Sequential redesign of a minibinder against peptide deformylase

The target is a bacterial peptide deformylase.

Target sequence: MAIRNIRIFGDDVLRKKAKVVKEITPRVQELIDDMFETMYEGEGVGLAAPQVGILKRIAVIDIGEGPLVLINPEILESKGEQTDKEGCLSNPGKVGEVTRPNFVKVRACDEKMDEYELEAEELLARAICHELDHLDGVLFTDRVVGDILDMSYDEEEIGAEEQL

Starting binder sequence: LSFREEARAALALYRREFEELRAWFERVVRSGEFDERDIKALRRTIYQLRMRVLLAAEKFGDPRFDRLFRRIKALKAKFRRMVARARQ

Computed backbone of the complex, before any changes:
Amino acid sequence: MAIRNIRIFGDDVLRKKAKVVKEITPRVQELIDDMFETMYEGEGVGLAAPQVGILKRIAVIDIGEGPLVLINPEILESKGEQTDKEGCLSNPGKVGEVTRPNFVKVRACDEKMDEYELEAEELLARAICHELDHLDGVLFTDRVVGDILDMSYDEEEIGAEEQL
Amino acid sequence: LSFREEARAALALYRREFEELRAWFERVVRSGEFDERDIKALRRTIYQLRMRVLLAAEKFGDPRFDRLFRRIKALKAKFRRMVARARQ
Repeated sequence: MAIRNIRIFGDDVLRKKAKVVKEITPRVQELIDDMFETMYEGEGVGLAAPQVGILKRIAVIDIGEGPLVLINPEILESKGEQTDKEGCLSNPGKVGEVTRPNFVKVRACDEKMDEYELEAEELLARAICHELDHLDGVLFTDRVVGDILDMSYDEEEIGAEEQL
Repeated sequence: LSFREEARAALALYRREFEELRAWFERVVRSGEFDERDIKALRRTIYQLRMRVLLAAEKFGDPRFDRLFRRIKALKAKFRRMVARARQ
């Protein structure tokens, strides 16, 4: 189990197409585990394998309701629209508004390579679209409506909050 | 349930979860005997509570969720320091 280095916007790997996964090996299982640890540490809602330098069609998501593994994912259906802020662990501090479907139906495999279908709305639909774009070398900045904003935070000082 | 009742119930639940998480984290730190499984479990649990509280803050607009969120951020900072020391 390890935290992996997140590749940053400008790295050529983020623009390549990821390859289909044919089988789950111990090495792929370790990658998935590391991707979750990396995502959790970075406080992202999703992470795609190209973001850790691995060109495999694997994404992981957790919107607070538990881990979700998407291997070889494919959007079967999309409906509606939503426009809201997106950021990316590969583009720290940058935020832009992106229009996505409000609903998607996706087919994918889990970490055992068992096929499943999932219907997602709102935040989960947005996360799925964002991560699947990474598998095709598409970044959220390609889809931004309007400007990309630098949201470098005024970090709350730790001392101001340690009295929890 | 009304919007207000839903907010109140969520806040009570997440406060309880935070106190349990803090107590668990403190036990781990105090013991000094923790492994990668403990680190993995704490990281995931801190993340999931943080996410649920953040979403509740956006949904309900109640500033008490913002206060709880800040407490979770402070715990995450302590967790990061614990992990950093363990790797030295």

No laboratory measurement enters this account: the structures and the effects on binding are all computational predictions.

Round 1. The first mutation, Y47->I in the binder's second helix, is predicted to destabilize the complex strongly, and the starting design remains the incumbent. In that design, Y47 packs against target residues Y40, E43, G44 and D62, and hydrogen-bonds to the backbone of G44 and D62. With isoleucine, the model finds no dependable placement for the binder, so no new contacts can be read. A likely reason is that isoleucine offers neither an aromatic ring nor a polar group to replace those of tyrosine.

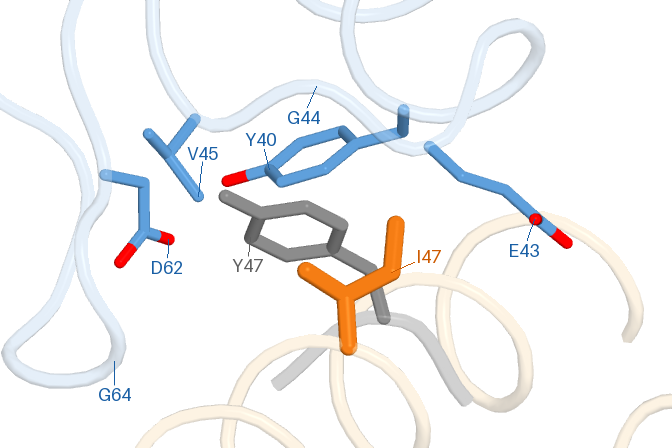
Close-up of Y47->I, with the old side chain in gray, the new one in orange and target residues, including Y40, E43, G44 and D62, in blue. Throughout, dashed lines are the polar contacts of just the one model drawn; the text goes by what most predictions agree on, which may be fewer bonds.

Round 2. Two neighbouring mutations in the third helix, R71->L and I72->Y, are made together and are predicted to leave the stability of the complex about where it was. The incumbent is kept. Neither R71 nor I72 has a steady contact with the target, and neither replacement gains one. The only change in contacts lies elsewhere, where binder R50 no longer packs against target E43. Small effects are unsurprising for side chains that do not engage the target, though the pair cannot show what each does alone.

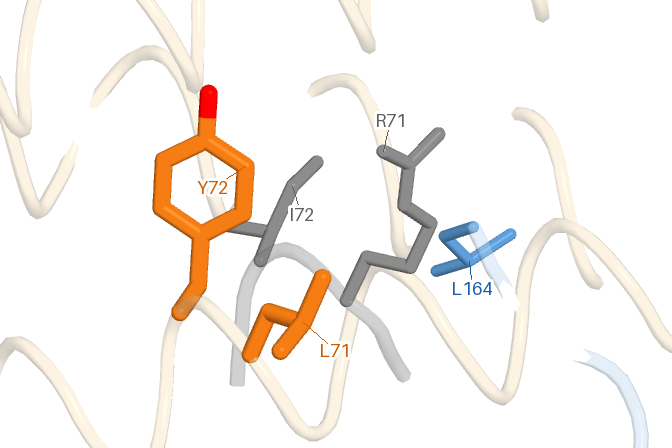
Close-up of R71->L and I72->Y, with target residue L164 drawn.

Round 3. E36->I, near the start of the second helix, is predicted to destabilize the complex, so E36 stays. The glutamate packs against target M1, and the isoleucine does the same. The mutation exchanges a charged side chain for a greasy one without altering the listed contact, and the contacts therefore do not explain the loss.

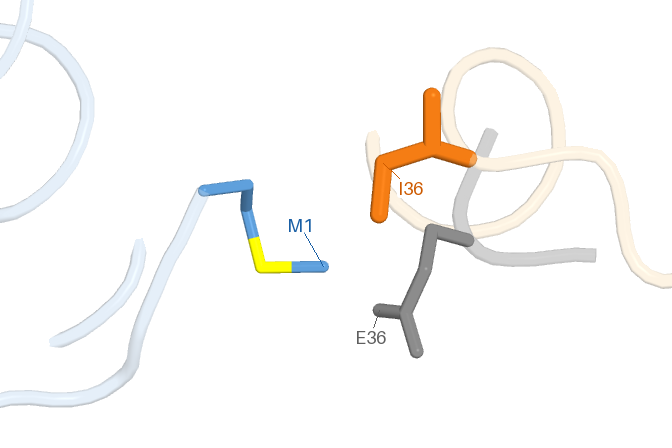
Close-up of E36->I beside target residue M1.

Round 4. Four mutations enter at once: R43->M and Q48->N in the second helix, and R71->Q and F79->E in the third. Together they are predicted to destabilize the complex strongly, and none is carried forward. R43 packs on target E37, Y40 and E41 and forms salt bridges with both glutamates; M43 keeps only packing on E37. Q48 gives up its hydrogen bond to target D62, and N48 packs on G64 instead. Residue 71 touches nothing steadily before or after, while E79 places a negative charge near target E41, which F79 only grazes. The binder also shifts: F69, K76 and R87 gain contacts as E36, K40 and R52 lose some. Removing positive charge and adding negative charge beside target glutamates probably contributes, but the four effects cannot be separated.

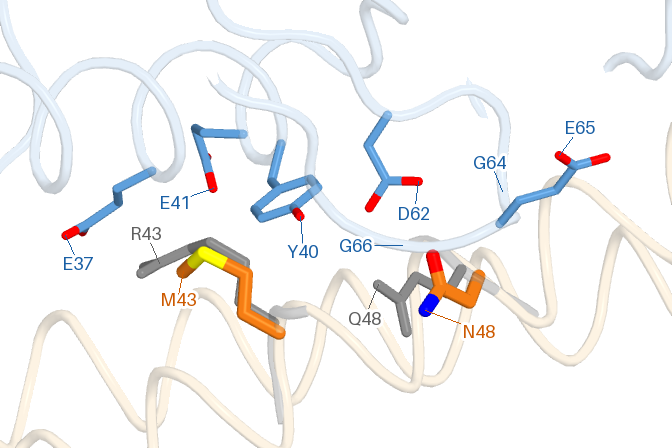
Close-up of R43->M and Q48->N, with target residues including E37, Y40, E41, D62 and G64.

Round 5. Y47->H and M51->E, one helical turn apart in the second helix, are together predicted to destabilize the complex strongly. The incumbent keeps Y47, with its packing and backbone hydrogen bonds at target G44 and D62, and M51, which packs on target V45, I63 and G64. The variant has no reliable predicted placement, so the contacts of H47 and E51 are unknown. Exchanging a neutral, greasy side chain for a negative one at position 51 is a plausible source of trouble, yet this pair does not isolate it from the change at 47.

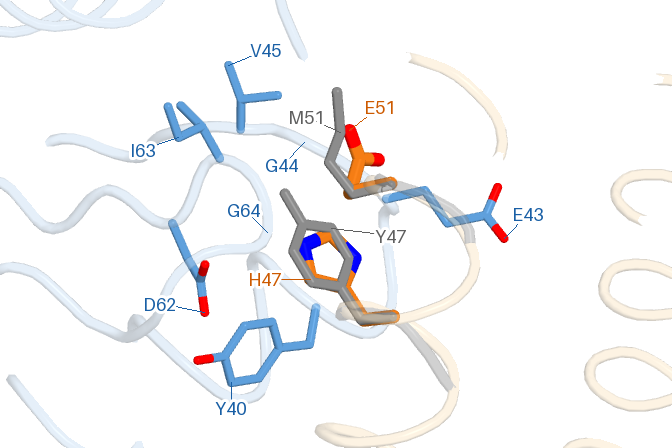
Close-up of Y47->H and M51->E, the variant laid onto the earlier design's pose, with target residues including Y40, D62, I63 and G64.

Round 6. Y47->G, R50->Y, R52->L and K76->R are introduced together, the first three in the second helix and the last in the third. The set is predicted to destabilize the complex strongly, and the incumbent stands. At stake are the contacts of Y47, the salt bridge from R50 to target E43, the hydrogen bond from R52 to the backbone of target G64, and K76's salt bridge with E43 and hydrogen bond to the backbone of E41. No trustworthy pose emerges for the variant. Glycine removes the whole side chain at 47, and tyrosine and leucine remove positive charge at 50 and 52; any of these may matter, and the round cannot rank them.

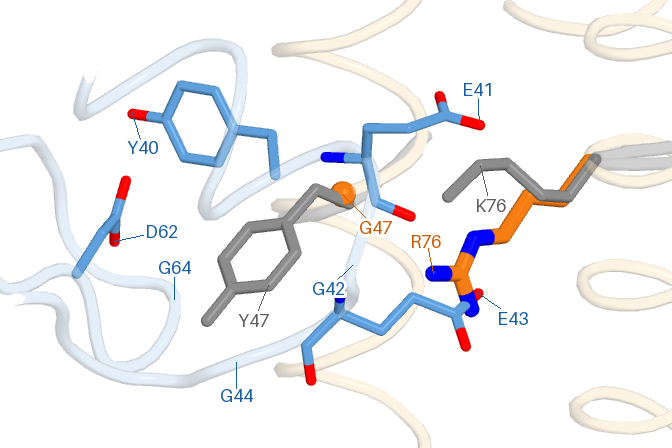
Close-up of Y47->G and K76->R, the variant laid onto the earlier design's pose, with target residues including Y40, E41, E43 and D62.

Round 7. Reversing a charge in the second helix, R44->E is predicted to destabilize the complex and is not retained. R44 packs on target Y40 and P67, whereas E44 keeps only Y40. Around it, E36 loses M1, K40 loses E37 and R43 loses its packing on E41, while R87 gains a hydrogen bond to the backbone of M1 and a salt bridge with E37. The likely difficulty is a negative charge on a binder surface that faces several target glutamates.

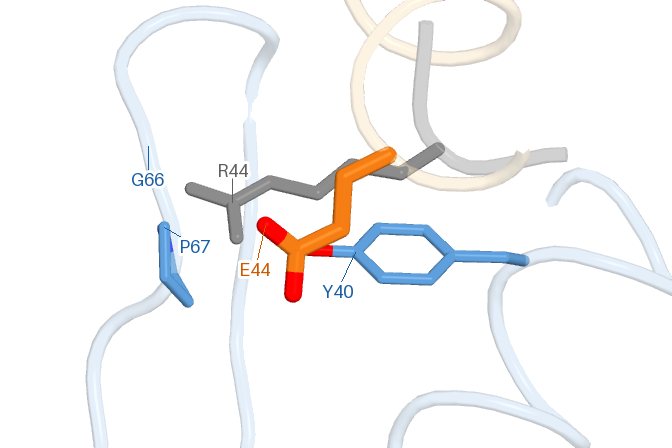
Close-up of R44->E, with target residues Y40, G66 and P67.

Round 8. R71->S, in the third helix, is predicted to destabilize the complex, leaving the incumbent unchanged. Neither the arginine nor the serine makes a steady contact with the target, so the interface does not explain the result. Nor does loss of the positive charge settle it, since R71->L also removes that charge and, alongside I72->Y, has almost no predicted effect.

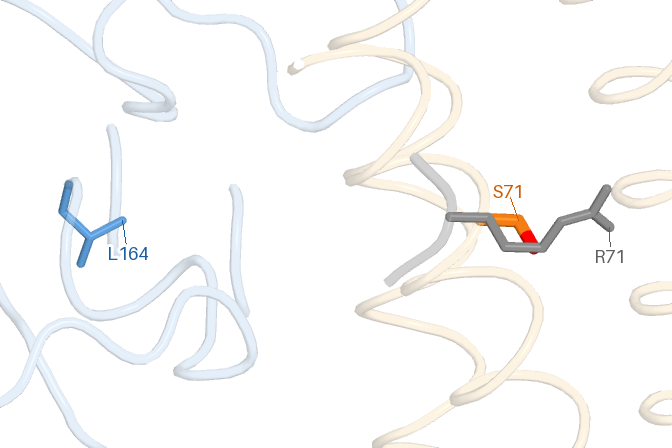
Close-up of R71->S, with target residue L164 drawn.

Round 9. The single mutation M51->Q, in the second helix, is predicted to stabilize the complex, and Q51 enters the incumbent. M51 packs on target V45, I63 and G64; Q51 retains I63 and G64 but loses V45. The listed contacts thus shrink slightly while the prediction improves, and they do not account for the gain. What can be said is that a neutral polar side chain is accepted here in place of a greasy one.

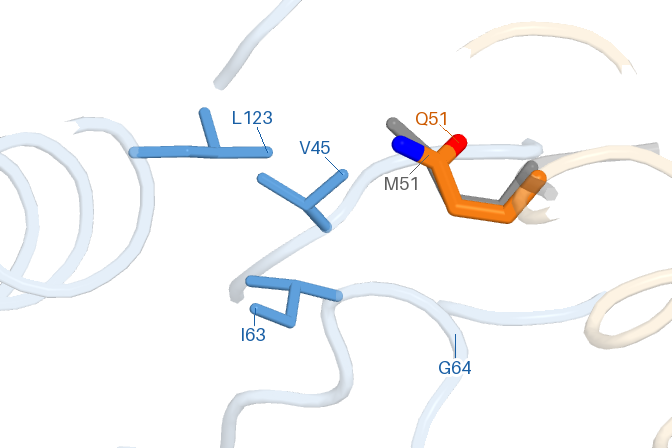
Close-up of M51->Q, with target residues V45, I63, G64 and L123.

Round 10. Y47->H, now tried alone beside Q51, is predicted to stabilize the complex and is carried forward. Tyrosine packs on target Y40, E43, G44 and D62, with hydrogen bonds to the backbone of G44 and D62. Histidine packs on Y40, V45 and D62 and keeps the hydrogen bond to the backbone of D62. Nearby, Q48 gains packing on D62 and G64, and Q51 recovers V45. Histidine probably succeeds where isoleucine does not because it is both aromatic and polar.

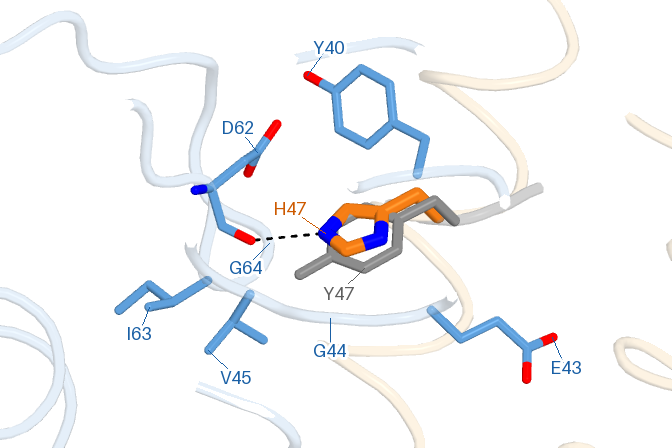
Close-up of Y47->H, with target residues including Y40, G44, V45 and D62.

Round 11. R50->F, also in the second helix, is predicted to destabilize the complex, and the incumbent retains its arginine. R50 packs on target E43 and forms a salt bridge with it; F50 still packs there but cannot pair with the charge, the probable reason for the loss. R87 gains a salt bridge with target E37, while K40, R43 and H47 each lose a packing contact, with E37, E41 and V45 respectively.

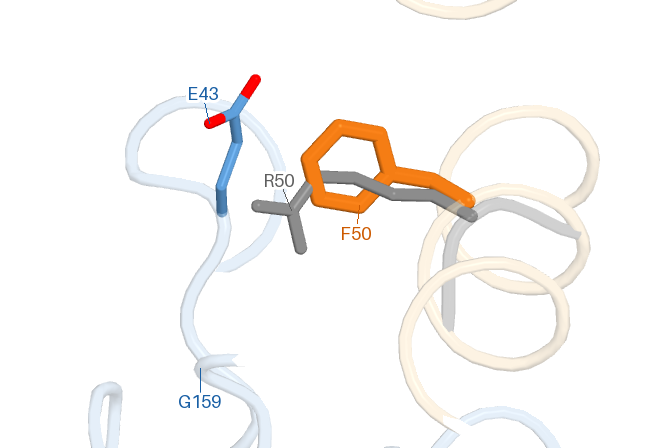
Close-up of R50->F, with target residues E43 and G159.

Round 12. With Q51->R, the recently altered position is changed again, and the complex is predicted to be destabilized; Q51 stays. In the incumbent, Q51 packs on target V45 and I63 and hydrogen-bonds to E162. R51 packs on V45, I63 and G64 and hydrogen-bonds to the backbone of I63, but no longer bonds to E162. K76 gains contacts with E41 and E43, while R43, H47 and Q48 each lose one. More contacts at position 51 do not bring a better prediction, and nothing in the contacts gives a clear reason.

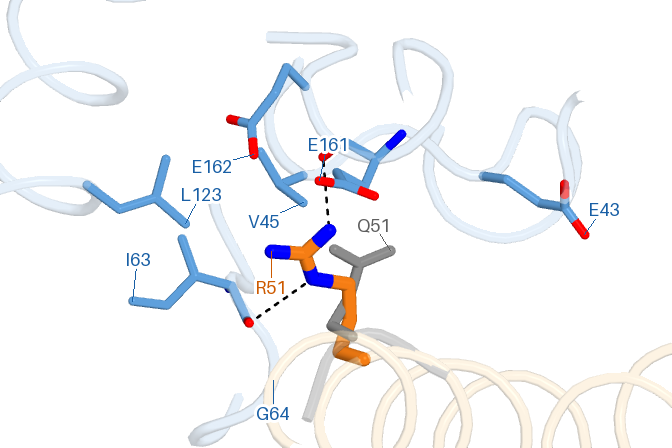
Close-up of Q51->R, with target residues including V45, I63, G64 and E162.

Round 13. R44->K, R50->L, R52->S and L55->A, all in the second helix, are together predicted to destabilize the complex strongly, and all four are dropped. K44 still packs on target Y40 but loses the hydrogen bond R44 makes to it. L50 only grazes E43 and forfeits the salt bridge. S52 scarcely meets G64, where R52 both packs and hydrogen-bonds to the backbone, and A55 loses L55's packing on L123. K73 gains a salt bridge with E43, and K76 gains packing there. Shorter or uncharged side chains leave several contacts unfilled, a reasonable explanation for the set but not for any one member.

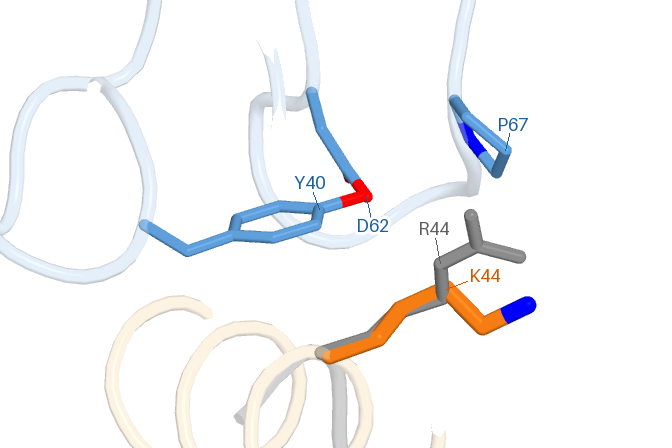
Close-up of R44->K, with target residues Y40, D62 and P67.

Round 14. L55->R and E58->F, near the end of the second helix, are jointly predicted to stabilize the complex, and both join the incumbent. L55 packs on target L123; R55 keeps that contact and adds a hydrogen bond to the backbone of I63 and a salt bridge with E65. E58 barely reaches A160, and F58 has no steady contact. Elsewhere, L54 gains I158 and K76 gains E43, while K40, R43 and R52 each lose some packing and E36 comes close to the like-charged E37. The new charge pairing at 55 is the likeliest contributor, although the two mutations are not tested separately.

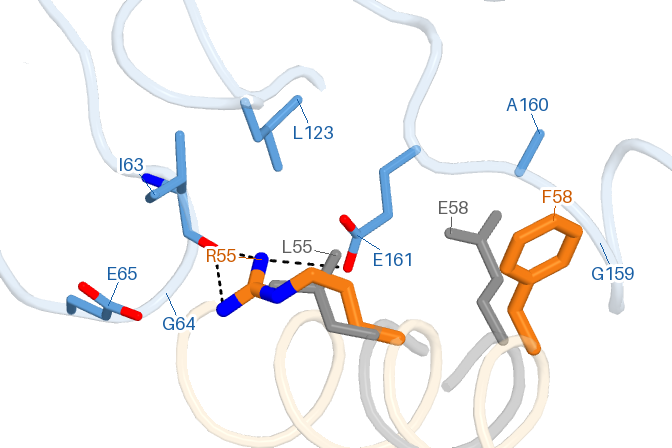
Close-up of L55->R and E58->F, with target residues including I63, E65, L123 and A160.

Round 15. R44->K and Q48->F, in the second helix, are together predicted to destabilize the complex strongly, so R44 and Q48 remain. K44 keeps target Y40 but loses P67. Q48 packs on D62 and G64 and hydrogen-bonds to D62; F48 packs on both, and on Y40, without the hydrogen bond. H47 also loses its packing and hydrogen bond at D62, bonding instead to the backbone of Y40. The loss of polar contacts around D62 is a plausible cause, with the share of each mutation unresolved.

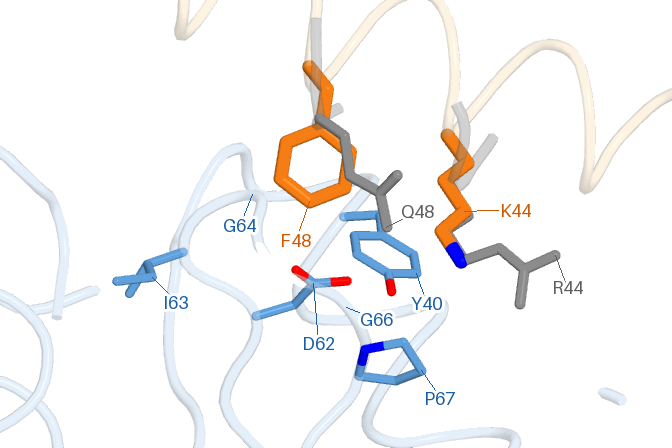
Close-up of Q48->F and R44->K, with target residues including Y40, D62, G64 and P67.

Round 16. K73->R, in the third helix, is predicted to neither stabilize nor destabilize the complex appreciably, and the incumbent keeps its lysine. K73 forms a salt bridge with target E157, whereas R73 packs on it. E36 returns to packing on M1, and R87 loses its salt bridge with E37. Since both side chains are positive, a small effect beside a glutamate is reasonable.

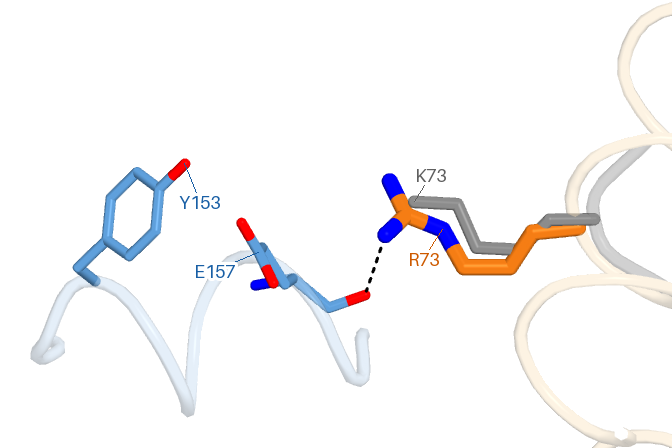
Close-up of K73->R, with target residues Y153 and E157.

Round 17. Four mutations spread over three helices, A9->E, F58->R, D66->E and R87->E, are together predicted to stabilize the complex, and all are adopted. Residue 9 has no steady target contact in either form. F58 has none either, but R58 forms a salt bridge with target E162. D66 barely meets I158, while the longer E66 packs on it. R87 gives up a salt bridge with E37, and E87 touches nothing steadily. E36, K40 and R43 regain packing on M1, E37 and E41. The new pairing of opposite charges at 58 may help, but the gain belongs to the set.

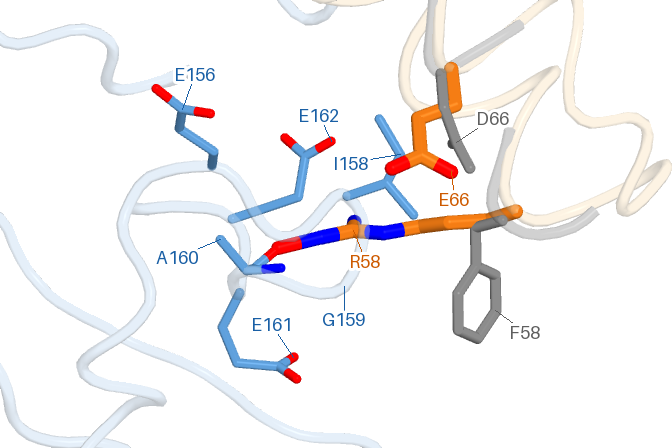
Close-up of F58->R and D66->E, with target residues including I158, A160 and E162.

The design that emerges from round 17 is the overall best, predicted to be far more stable in complex than the starting one. It carries A9->E, Y47->H, M51->Q, L55->R, E58->R, D66->E and R87->E.

Final binder sequence: LSFREEAREALALYRREFEELRAWFERVVRSGEFDERDIKALRRTIHQLRQRVLRAARKFGDPRFERLFRRIKALKAKFRRMVARAEQ

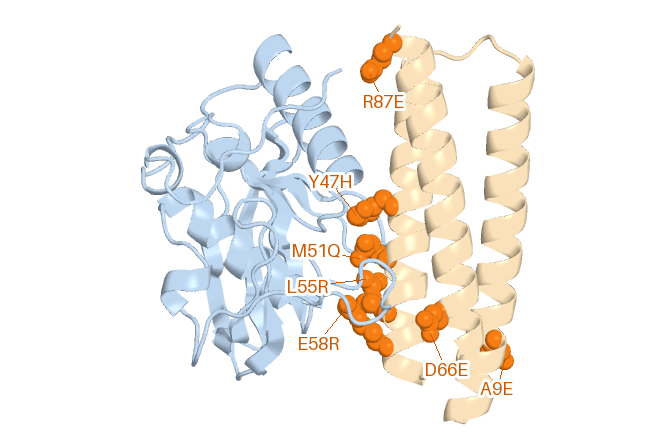
The whole final complex, with the target in pale blue, the binder in pale orange and the side chains that differ from the start as orange spheres.

What this target wants, as far as the predictions show, is a second helix rich in positive and polar side chains, supported by the third. The clearest case is position 50, where arginine pairs with target E43: phenylalanine alone is unfavorable, and tyrosine and leucine appear only in sets that fare badly. At 47 the predictions favor an aromatic side chain that can also hydrogen-bond near D62, with histidine preferred to tyrosine once Q51 is present, and isoleucine best avoided. At 51 they favor neutral glutamine over both methionine and arginine; glutamate is doubtful, having been tried only with Y47->H. Position 44 should not be made acidic, while lysine there remains unjudged because it always comes with other changes. Arginine at 55 and 58, facing E65 and E162, looks favorable, though each arrives in company. Keeping R43, Q48 and R52 is prudent, since their replacements occur only in unfavorable sets. Position 73 accepts either basic residue. The preferences for glutamate at 36 and against serine at 71 are predicted but unexplained, a reminder that contacts alone do not decide the outcome.